The target is the glutathione S-transferase N-terminal domain from Pseudomonadota.

Target sequence: MIKAVLLKIFREGVGGLMAFVSFLTSPRKIKRTPETQLLADKKVESMSLYQYFACPFCIKTRRAVHRLNIPMEYRDAQHRDSEHRNTLEQEGGQIKVPCLRIDHGDETTWLYESNDIIAYLNQQFDPSLEAALQQS

Starting minibinder sequence: SALAELAQMKAETRTTHRMIMAELARMVARTKREIARLRREGGDEARRRSLEEDVRILRGLMGIATNVKILLFILIDERMDAVRAELRRRAAA

Here is the predicted structure of the unmutated complex.
Amino acid sequence: MIKAVLLKIFREGVGGLMAFVSFLTSPRKIKRTPETQLLADKKVESMSLYQYFACPFCIKTRRAVHRLNIPMEYRDAQHRDSEHRNTLEQEGGQIKVPCLRIDHGDETTWLYESNDIIAYLNQQFDPSLEAALQQS
Amino acid sequence: SALAELAQMKAETRTTHRMIMAELARMVARTKREIARLRREGGDEARRRSLEEDVRILRGLMGIATNVKILLFILIDERMDAVRAELRRRAAA
Repeated sequence: MIKAVLLKIFREGVGGLMAFVSFLTSPRKIKRTPETQLLADKKVESMSLYQYFACPFCIKTRRAVHRLNIPMEYRDAQHRDSEHRNTLEQEGGQIKVPCLRIDHGDETTWLYESNDIIAYLNQQFDPSLEAALQQS
Repeated sequence: SALAELAQMKAETRTTHRMIMAELARMVARTKREIARLRREGGDEARRRSLEEDVRILRGLMGIATNVKILLFILIDERMDAVRAELRRRAAA
């Protein structure tokens, strides 16, 4: 009883410290013109990231989102009673985070694996990749 | 060099994680042996349940240690990637 409470407090403290270190070491945001930023903001409206706050791979993904300077909707799937956890299981097919949901009107894509999510987001939102493709 | 320092930090993190995991694993093994002894001898259910809780706590600590290592690797890898990108930019100039 007391040992389990102490473990929970320690786990939450370490999770908070990890998030704090991630904040202090945040990568610099890319900067866009106001017009280009509006396009990025509109594009990300079809997306949401299912995640846990203190999961290292979710932190990795949130750091990439922060650098891309886009207002990603974060959906907490950690708690057993979470509506987002139920949606992730039933519609995404498994309770695994991070997972990027991409709405295409009638269809939804569920992209798992932090590295795949980050690669997709860089392709969609990183101007340096867009510039390189146009020069080719 | 900066890349060598970062690689050393990763190596030290890996070693520390291994040491912590090995110690926690030994503690779990000792605790499980005592649980098995108490099951064979019977009696003292309160102690056996307390030891079973201890195993759960130790495994929880192993999970926390692993998450910290993973985050440190993520941060170090990002810095190494940034250093590599800067070196490529300087070589291209």

Every structure and binding outcome here is a computed prediction, with no experimental measurement behind it.

## Round 1: E53Y/I74Y

The E53Y/I74Y variant's predicted affinity sinks far below that of the starting design, which remains the parent sequence. On the binder's second helix, E53 grazes target M1 and A4, while I74 rests against target P56 and K60. With two bulky tyrosines, the binder cannot be placed reliably, and neither mutation can be blamed separately.

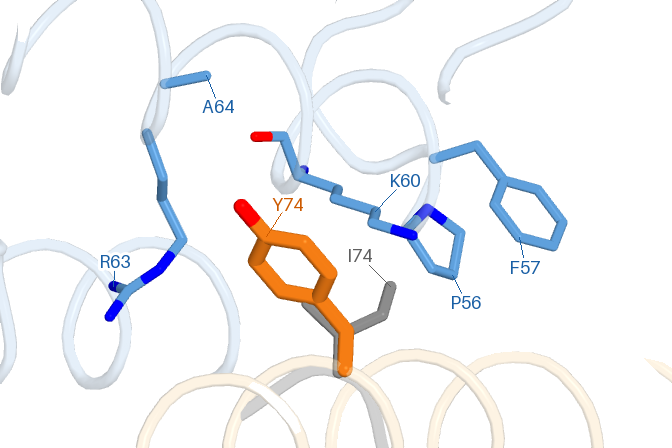
I74Y overlaid on the parent's pose near target P56, K60 and R63, with the old side chain gray, the new one orange and target residues blue. These views use one predicted model apiece and draw its polar contacts as dashes; the text goes by what most predictions agree on, which may be fewer bonds.

## Round 2: I70Y/I74Y

With I70Y/I74Y, affinity for the target is expected to decrease sharply. The parent's two isoleucines sit one helical turn apart, I70 against target P56 and F57, and I74 against target P56 and K60. The variant has no dependable binding pose, perhaps because this patch suits compact hydrocarbon side chains better than large rings with polar tips.

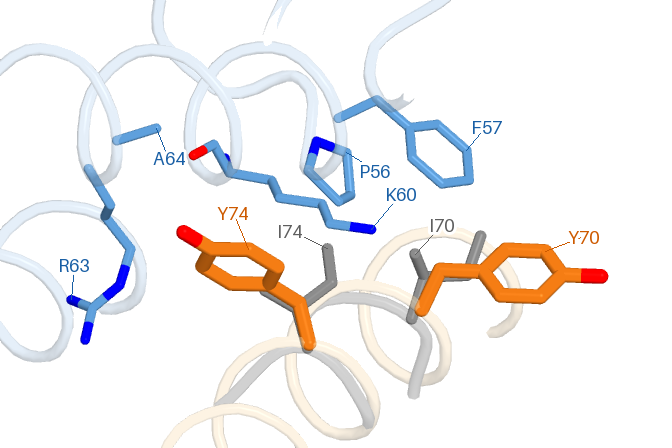
I70Y/I74Y overlaid on the parent's pose, with target P56, F57, K60 and R63.

## Round 3: I74V/L75V

With I74V/L75V, modelled binding weakens greatly. In the parent sequence, I74 meets target P56 and K60, and L75 leans on target R63; the variant finds no clear placement. Valine is still hydrophobic, but it is one carbon smaller and less favorable in a helix, so the pair may lose both reach and helical stability.

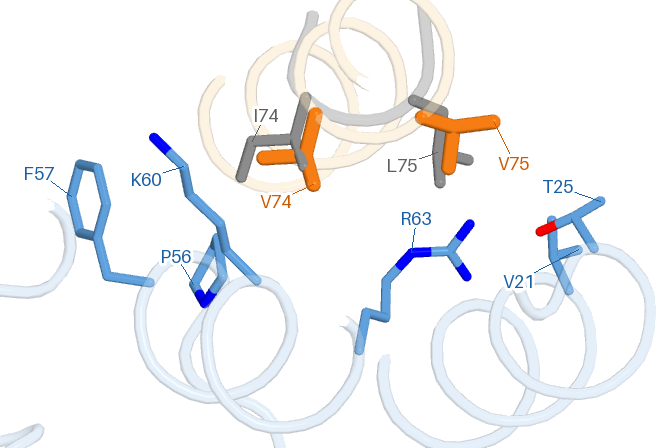
I74V/L75V beside target V21, T25, P56, K60 and R63.

## Round 4: I57V/T66N

In the I57V/T66N variant, predicted binding is stronger than in the parent sequence. Binder I57 touches target K3, A4 and L7, whereas V57 keeps only K3. Binder position 66, also on helix 2, makes no lasting contact as either threonine or asparagine. The contacts do not explain the gain, and both mutations pass into the new parent sequence.

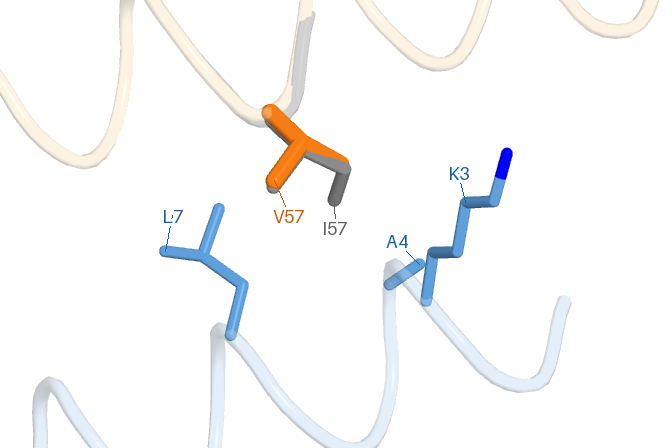
I57V beside target K3, A4 and L7.

## Round 5: E78Q

The E78Q variant's computed affinity falls far below the parent's. Binder E78 lies against target R63 and forms a salt bridge with it, while the glutamine variant has no trustworthy pose. Glutamine is nearly the same size as glutamate but neutral, which suggests that the negative charge is what matters here.

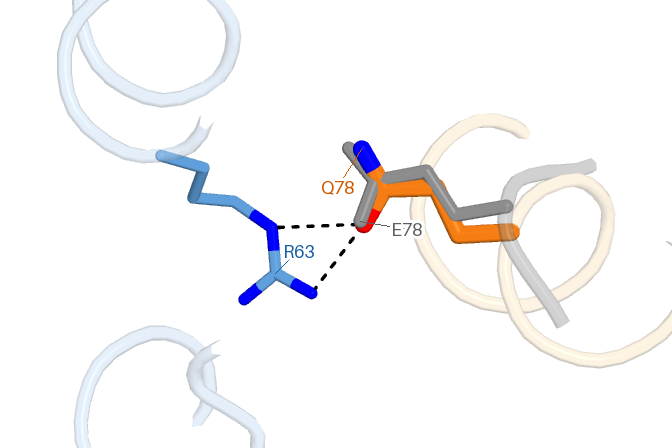
E78Q beside target R63.

## Round 6: I64E

After I64E, affinity is predicted to drop steeply. Binder I64 sits against F10, R11 and V14 on a target helix, and the glutamate variant cannot be positioned with confidence. Although target R11 offers a possible charge partner, the cost of burying a carboxylate beside phenylalanine and valine probably outweighs that attraction.

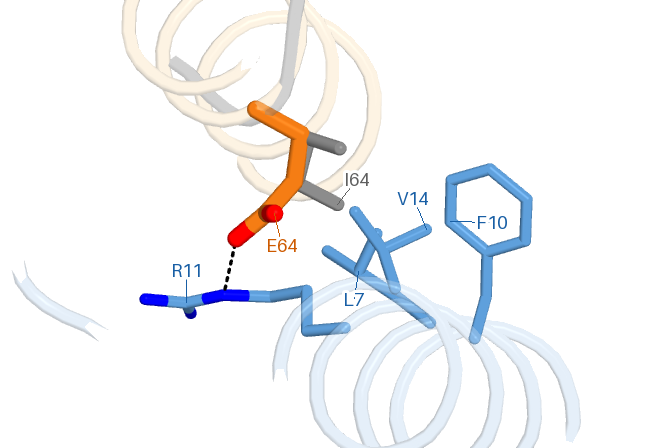
I64E among target L7, F10, R11 and V14.

## Round 7: E53R

With E53R, predicted binding weakens severely. In the current parent sequence, E53 only brushes target M1, K3 and A4, yet with arginine the whole binding arrangement becomes uncertain. Reversing the charge may set up repulsion with target K3, since electrostatic forces act even where packing is light.

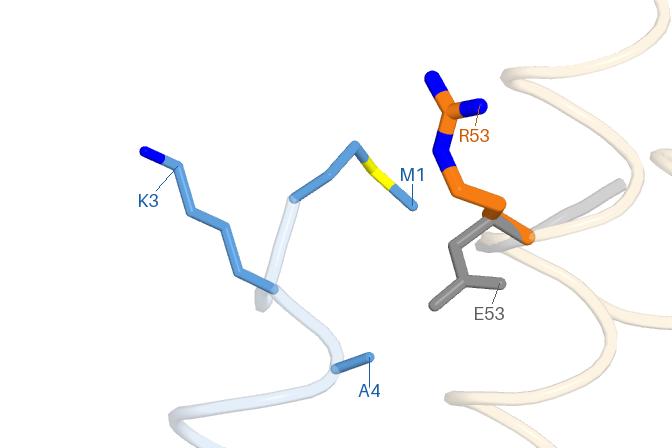
E53R near target M1, K3 and A4.

## Round 8: R56F

In the R56F variant, the modelled association with the target is much stronger than in the parent sequence. Binder R56, on helix 2, has no stable partner on the target, whereas F56 settles against target L7. Covering that leucine with a nonpolar ring plausibly extends the hydrophobic interface. R56F joins the parent sequence.

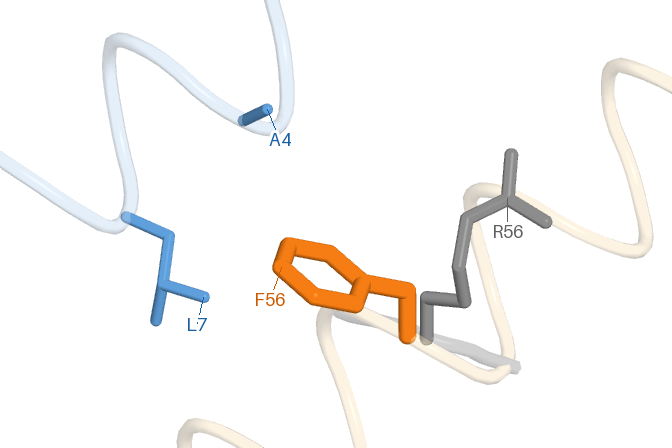
R56F beside target A4 and L7.

## Round 9: E5R

The E5R variant's predicted affinity stays about level with the parent's. Position 5 is on the binder's first helix, and neither glutamate nor arginine there holds a contact with the target. A charge reversal away from the interface appears to matter little, and the mutation is not kept.

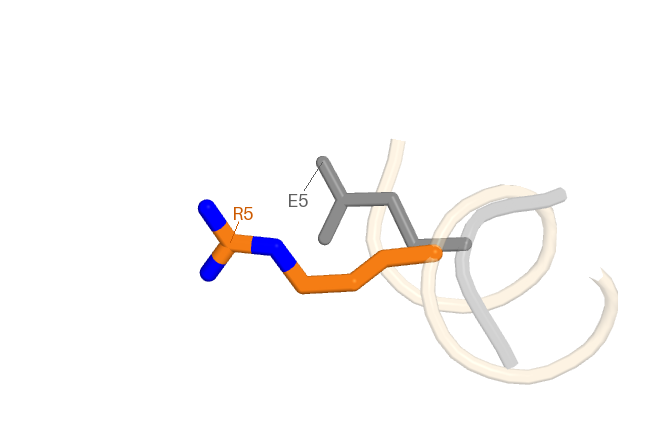
E5R on the binder, with no target residue close enough to draw.

## Round 10: L71F/F73V

With L71F/F73V, affinity for the target is expected to increase. Binder L71 touches target M18 and I59; F71 keeps both and also reaches V21 and S22. Binder position 73 has no persistent contact before or after. Fuller coverage of a mostly nonpolar patch by the ring is a plausible cause, though the two mutations are not tested apart. Both enter the parent sequence.

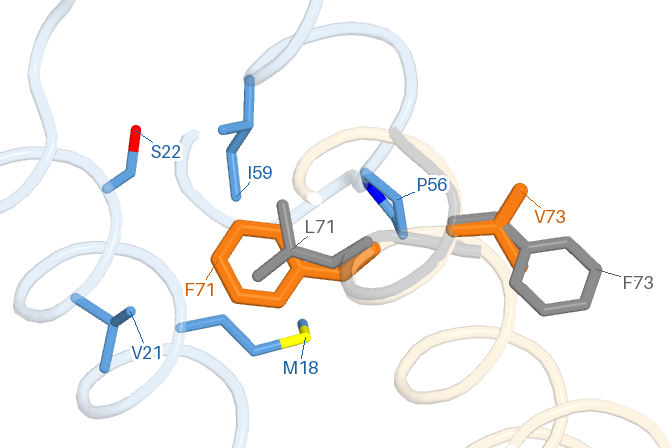
L71F/F73V with target M18, V21, S22 and I59.

## Round 11: D54E/I74V

With D54E/I74V, computed binding weakens. Binder D54 forms a salt bridge with target K3, but the longer E54 hardly meets that lysine despite carrying the same charge. Meanwhile, binder V74 keeps the isoleucine's contact with target K60 and loses P56. Either loss could contribute, and both suggest that side-chain length matters even when the chemistry is conserved.

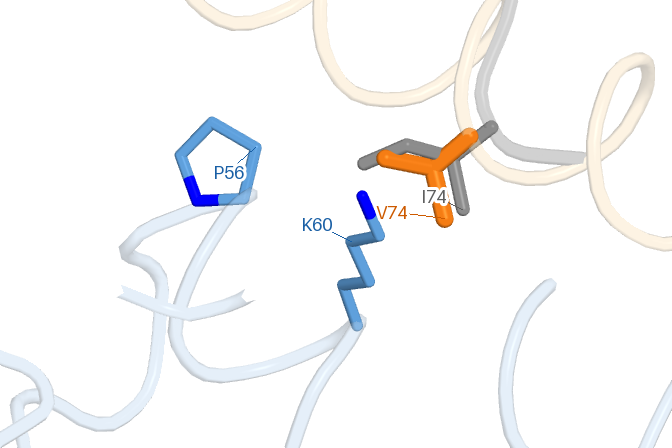
I74V beside target P56 and K60.

## Round 12: I74Y

In the I74Y variant, predicted binding is far weaker than in the parent sequence. Where I74 covers target P56 and K60, Y74 lies against K60 and R63, and binder E78 no longer packs against that arginine. The ring seems too large for the isoleucine's place, giving up the proline and intruding on a neighboring interaction.

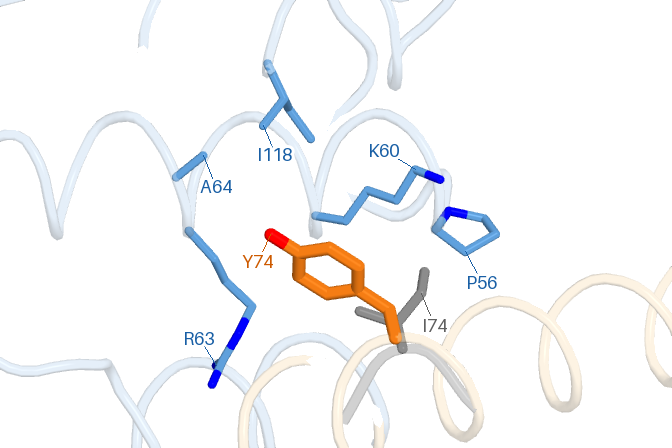
I74Y with target P56, K60, R63 and I118.

## Round 13: V57I/I74Y

The V57I/I74Y variant's modelled affinity drops far beneath the parent's. Binder I57 adds target L7 to the valine's contact with K3. Binder Y74 touches target K60, R63 and I118 but again leaves P56, and the packing between binder E78 and target R63 is again lost. Since I74Y is very costly alone, it could account for this result despite the added contacts.

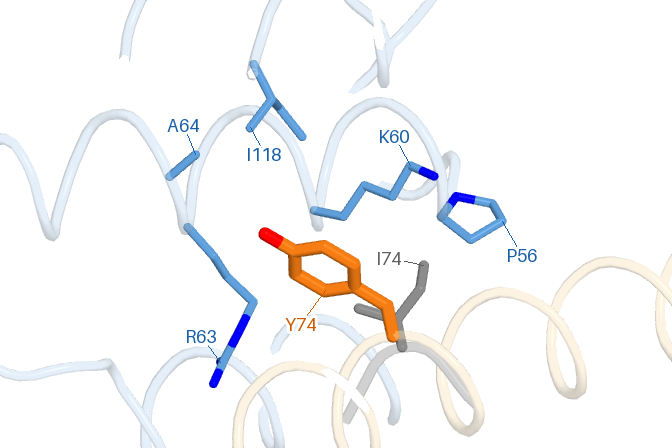
I74Y in the double variant, near target P56, K60, R63 and I118.

## Round 14: L75W

After L75W, affinity is expected to decrease greatly. Binder L75 rests on target R63, the same residue that pairs with binder E78. The tryptophan variant yields no convincing complex, so its contacts are unknown, but the large indole may not fit beside the arginine.

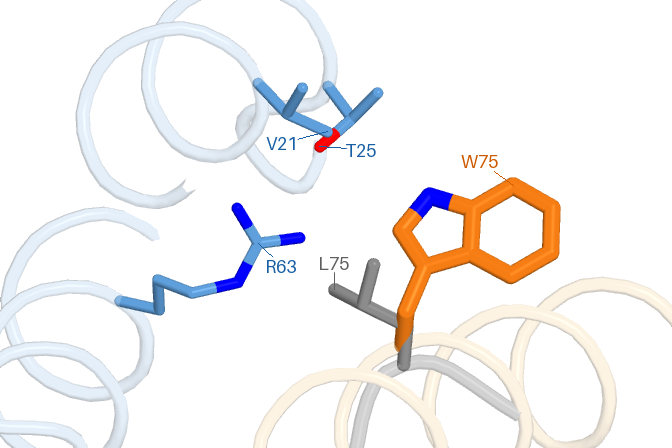
L75W near target V21, T25 and R63.

## Round 15: V57Q/V68W

With V57Q/V68W, predicted binding weakens dramatically. Binder V68 only skims target V14 and M18, while W68 presses against V14, L17 and M18. However, the polar Q57 loses the valine's contact with target K3 and merely grazes R11. Binder E53 also loses its hydrogen bond to the target M1 backbone, and binder F56 leaves target L7. One or both mutations may shift the helix, trading contacts at its beginning for packing in the middle.

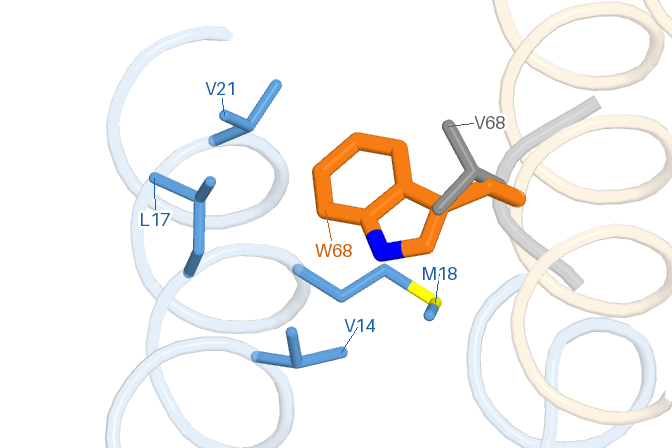
V68W beside target V14, L17, M18 and V21.

## Round 16: V57I

In the V57I variant, the computed hold on the target is weaker than in the parent sequence. Binder I57 keeps target K3 and gains L7, but binder F56 loses its own contact with that leucine. The neighbors appear to compete for the same surface, with the smaller valine leaving room for the ring. This cannot explain round 4, where position 56 is still arginine.

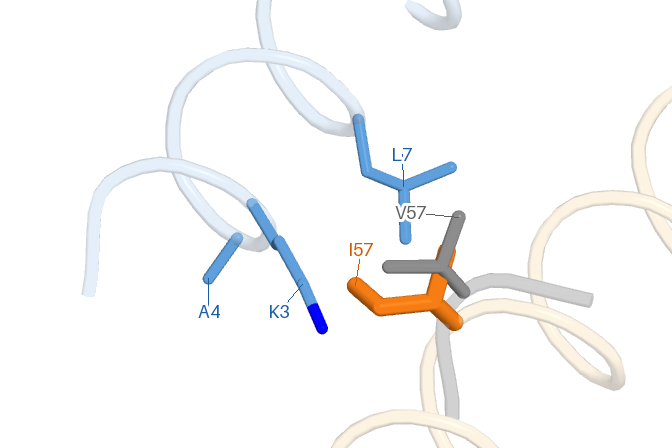
V57I beside target K3, A4 and L7.

## Round 17: E53P/E78V

The E53P/E78V variant's predicted affinity sinks far below the parent's. Binder E53 hydrogen-bonds to the target M1 backbone and rests against K3, while binder E78 pairs with target R63. No reliable pose remains after both are replaced. Removing an acid from each end of the interface is a likely cause, and proline may also distort the helix.

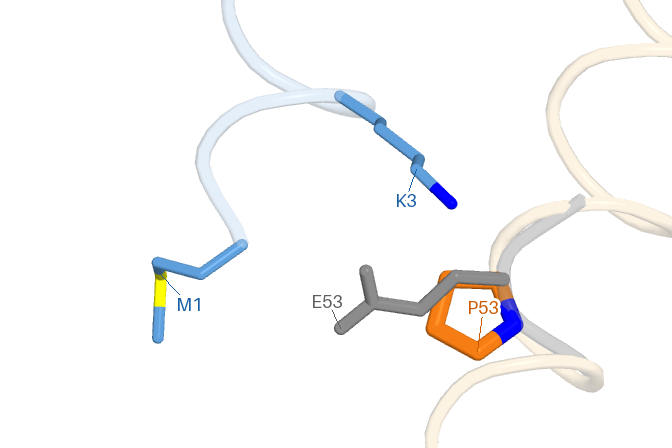
E53P overlaid on the parent's pose, near target M1 and K3.

## Round 18: D54L/I64L

With D54L/I64L, affinity for the target is predicted to decrease. The salt bridge from binder D54 to target K3 disappears, and L54 makes no consistent contact in its place. Binder L64 meets target F10, R11 and V14, as isoleucine does. The lost charge pair is the more visible explanation, although an effect of leucine's different branching cannot be excluded.

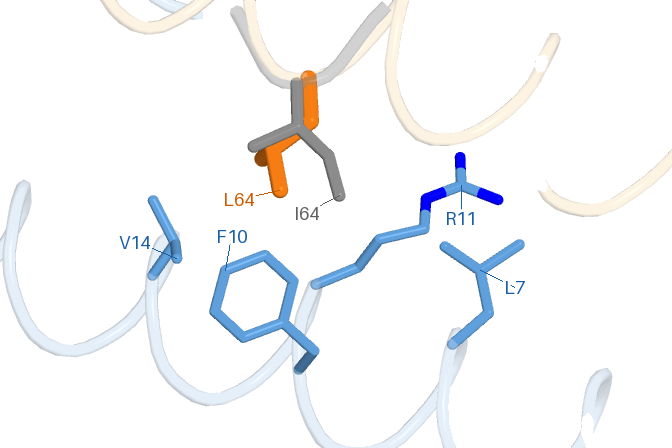
I64L among target L7, F10, R11 and V14.

## Round 19: L75Y

With L75Y, modelled binding weakens sharply. The parent's L75 sits against target R63, whereas the tyrosine variant has no well-defined position on the target. Together with the tryptophan result and the valine double variant, this suggests that the site suits leucine's size and shape. The parent sequence is unchanged.

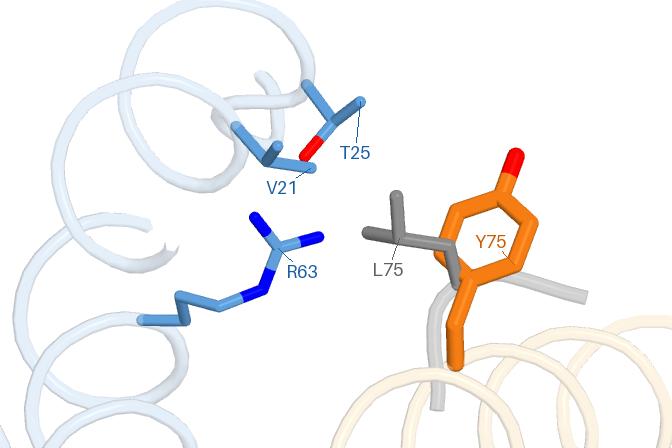
L75Y near target V21, T25 and R63.

## The design and its interface

The best design overall carries R56F/I57V/T66N/L71F/F73V. It is predicted to bind far better than the starting design, and its interface is modelled with confidence.

Final sequence: SALAELAQMKAETRTTHRMIMAELARMVARTKREIARLRREGGDEARRRSLEEDVFVLRGLMGIANNVKIFLVILIDERMDAVRAELRRRAAA

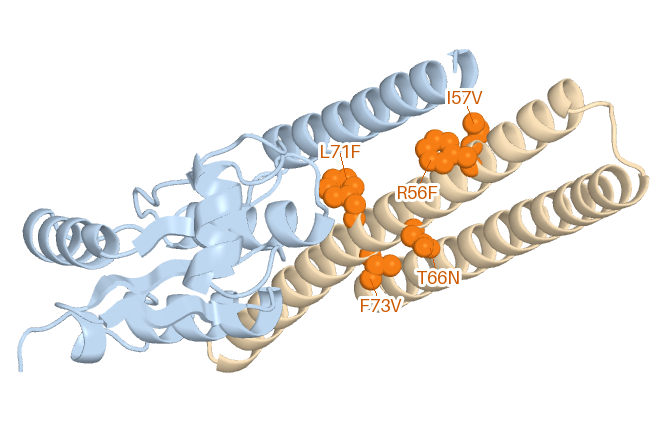
The whole final complex, with the target pale blue, the binder pale orange and the side chains that differ from the start as orange spheres.

The predictions favor a binder that presents one helix with a largely hydrophobic face and acidic residues at both ends of the contact surface. At one end, binder D54 forms a salt bridge with target K3, binder S50 hydrogen-bonds to the same lysine, and binder E53 hydrogen-bonds to the target M1 backbone. At the other, binder E78 pairs with target R63, where a neutral amide is a poor substitute.

Between them, the predictions favor phenylalanine at binder position 56, against target L7, with a small valine next to it at 57. They also favor phenylalanine at 71, tested only alongside F73V, against target M18, V21, S22 and I59. Medium-sized aliphatic side chains carry most of the remaining interface: binder L61 and I64 along target L7, F10, R11 and V14, binder I70 and I74 around target P56, and binder L75 on target R63. Binder N67 also touches target P56, though it is never varied, and neither are binder S50 and L61.

The predictions disfavor tyrosine at binder position 74, large aromatics at 75, glutamate at 64, arginine at 53 and loss of the charge at 78. Double variants also argue, less directly, against replacing D54, shortening I74 and L75, or combining Q57 with W68. Added bulk is favored where it reaches nonpolar target surface while leaving the existing contacts in place.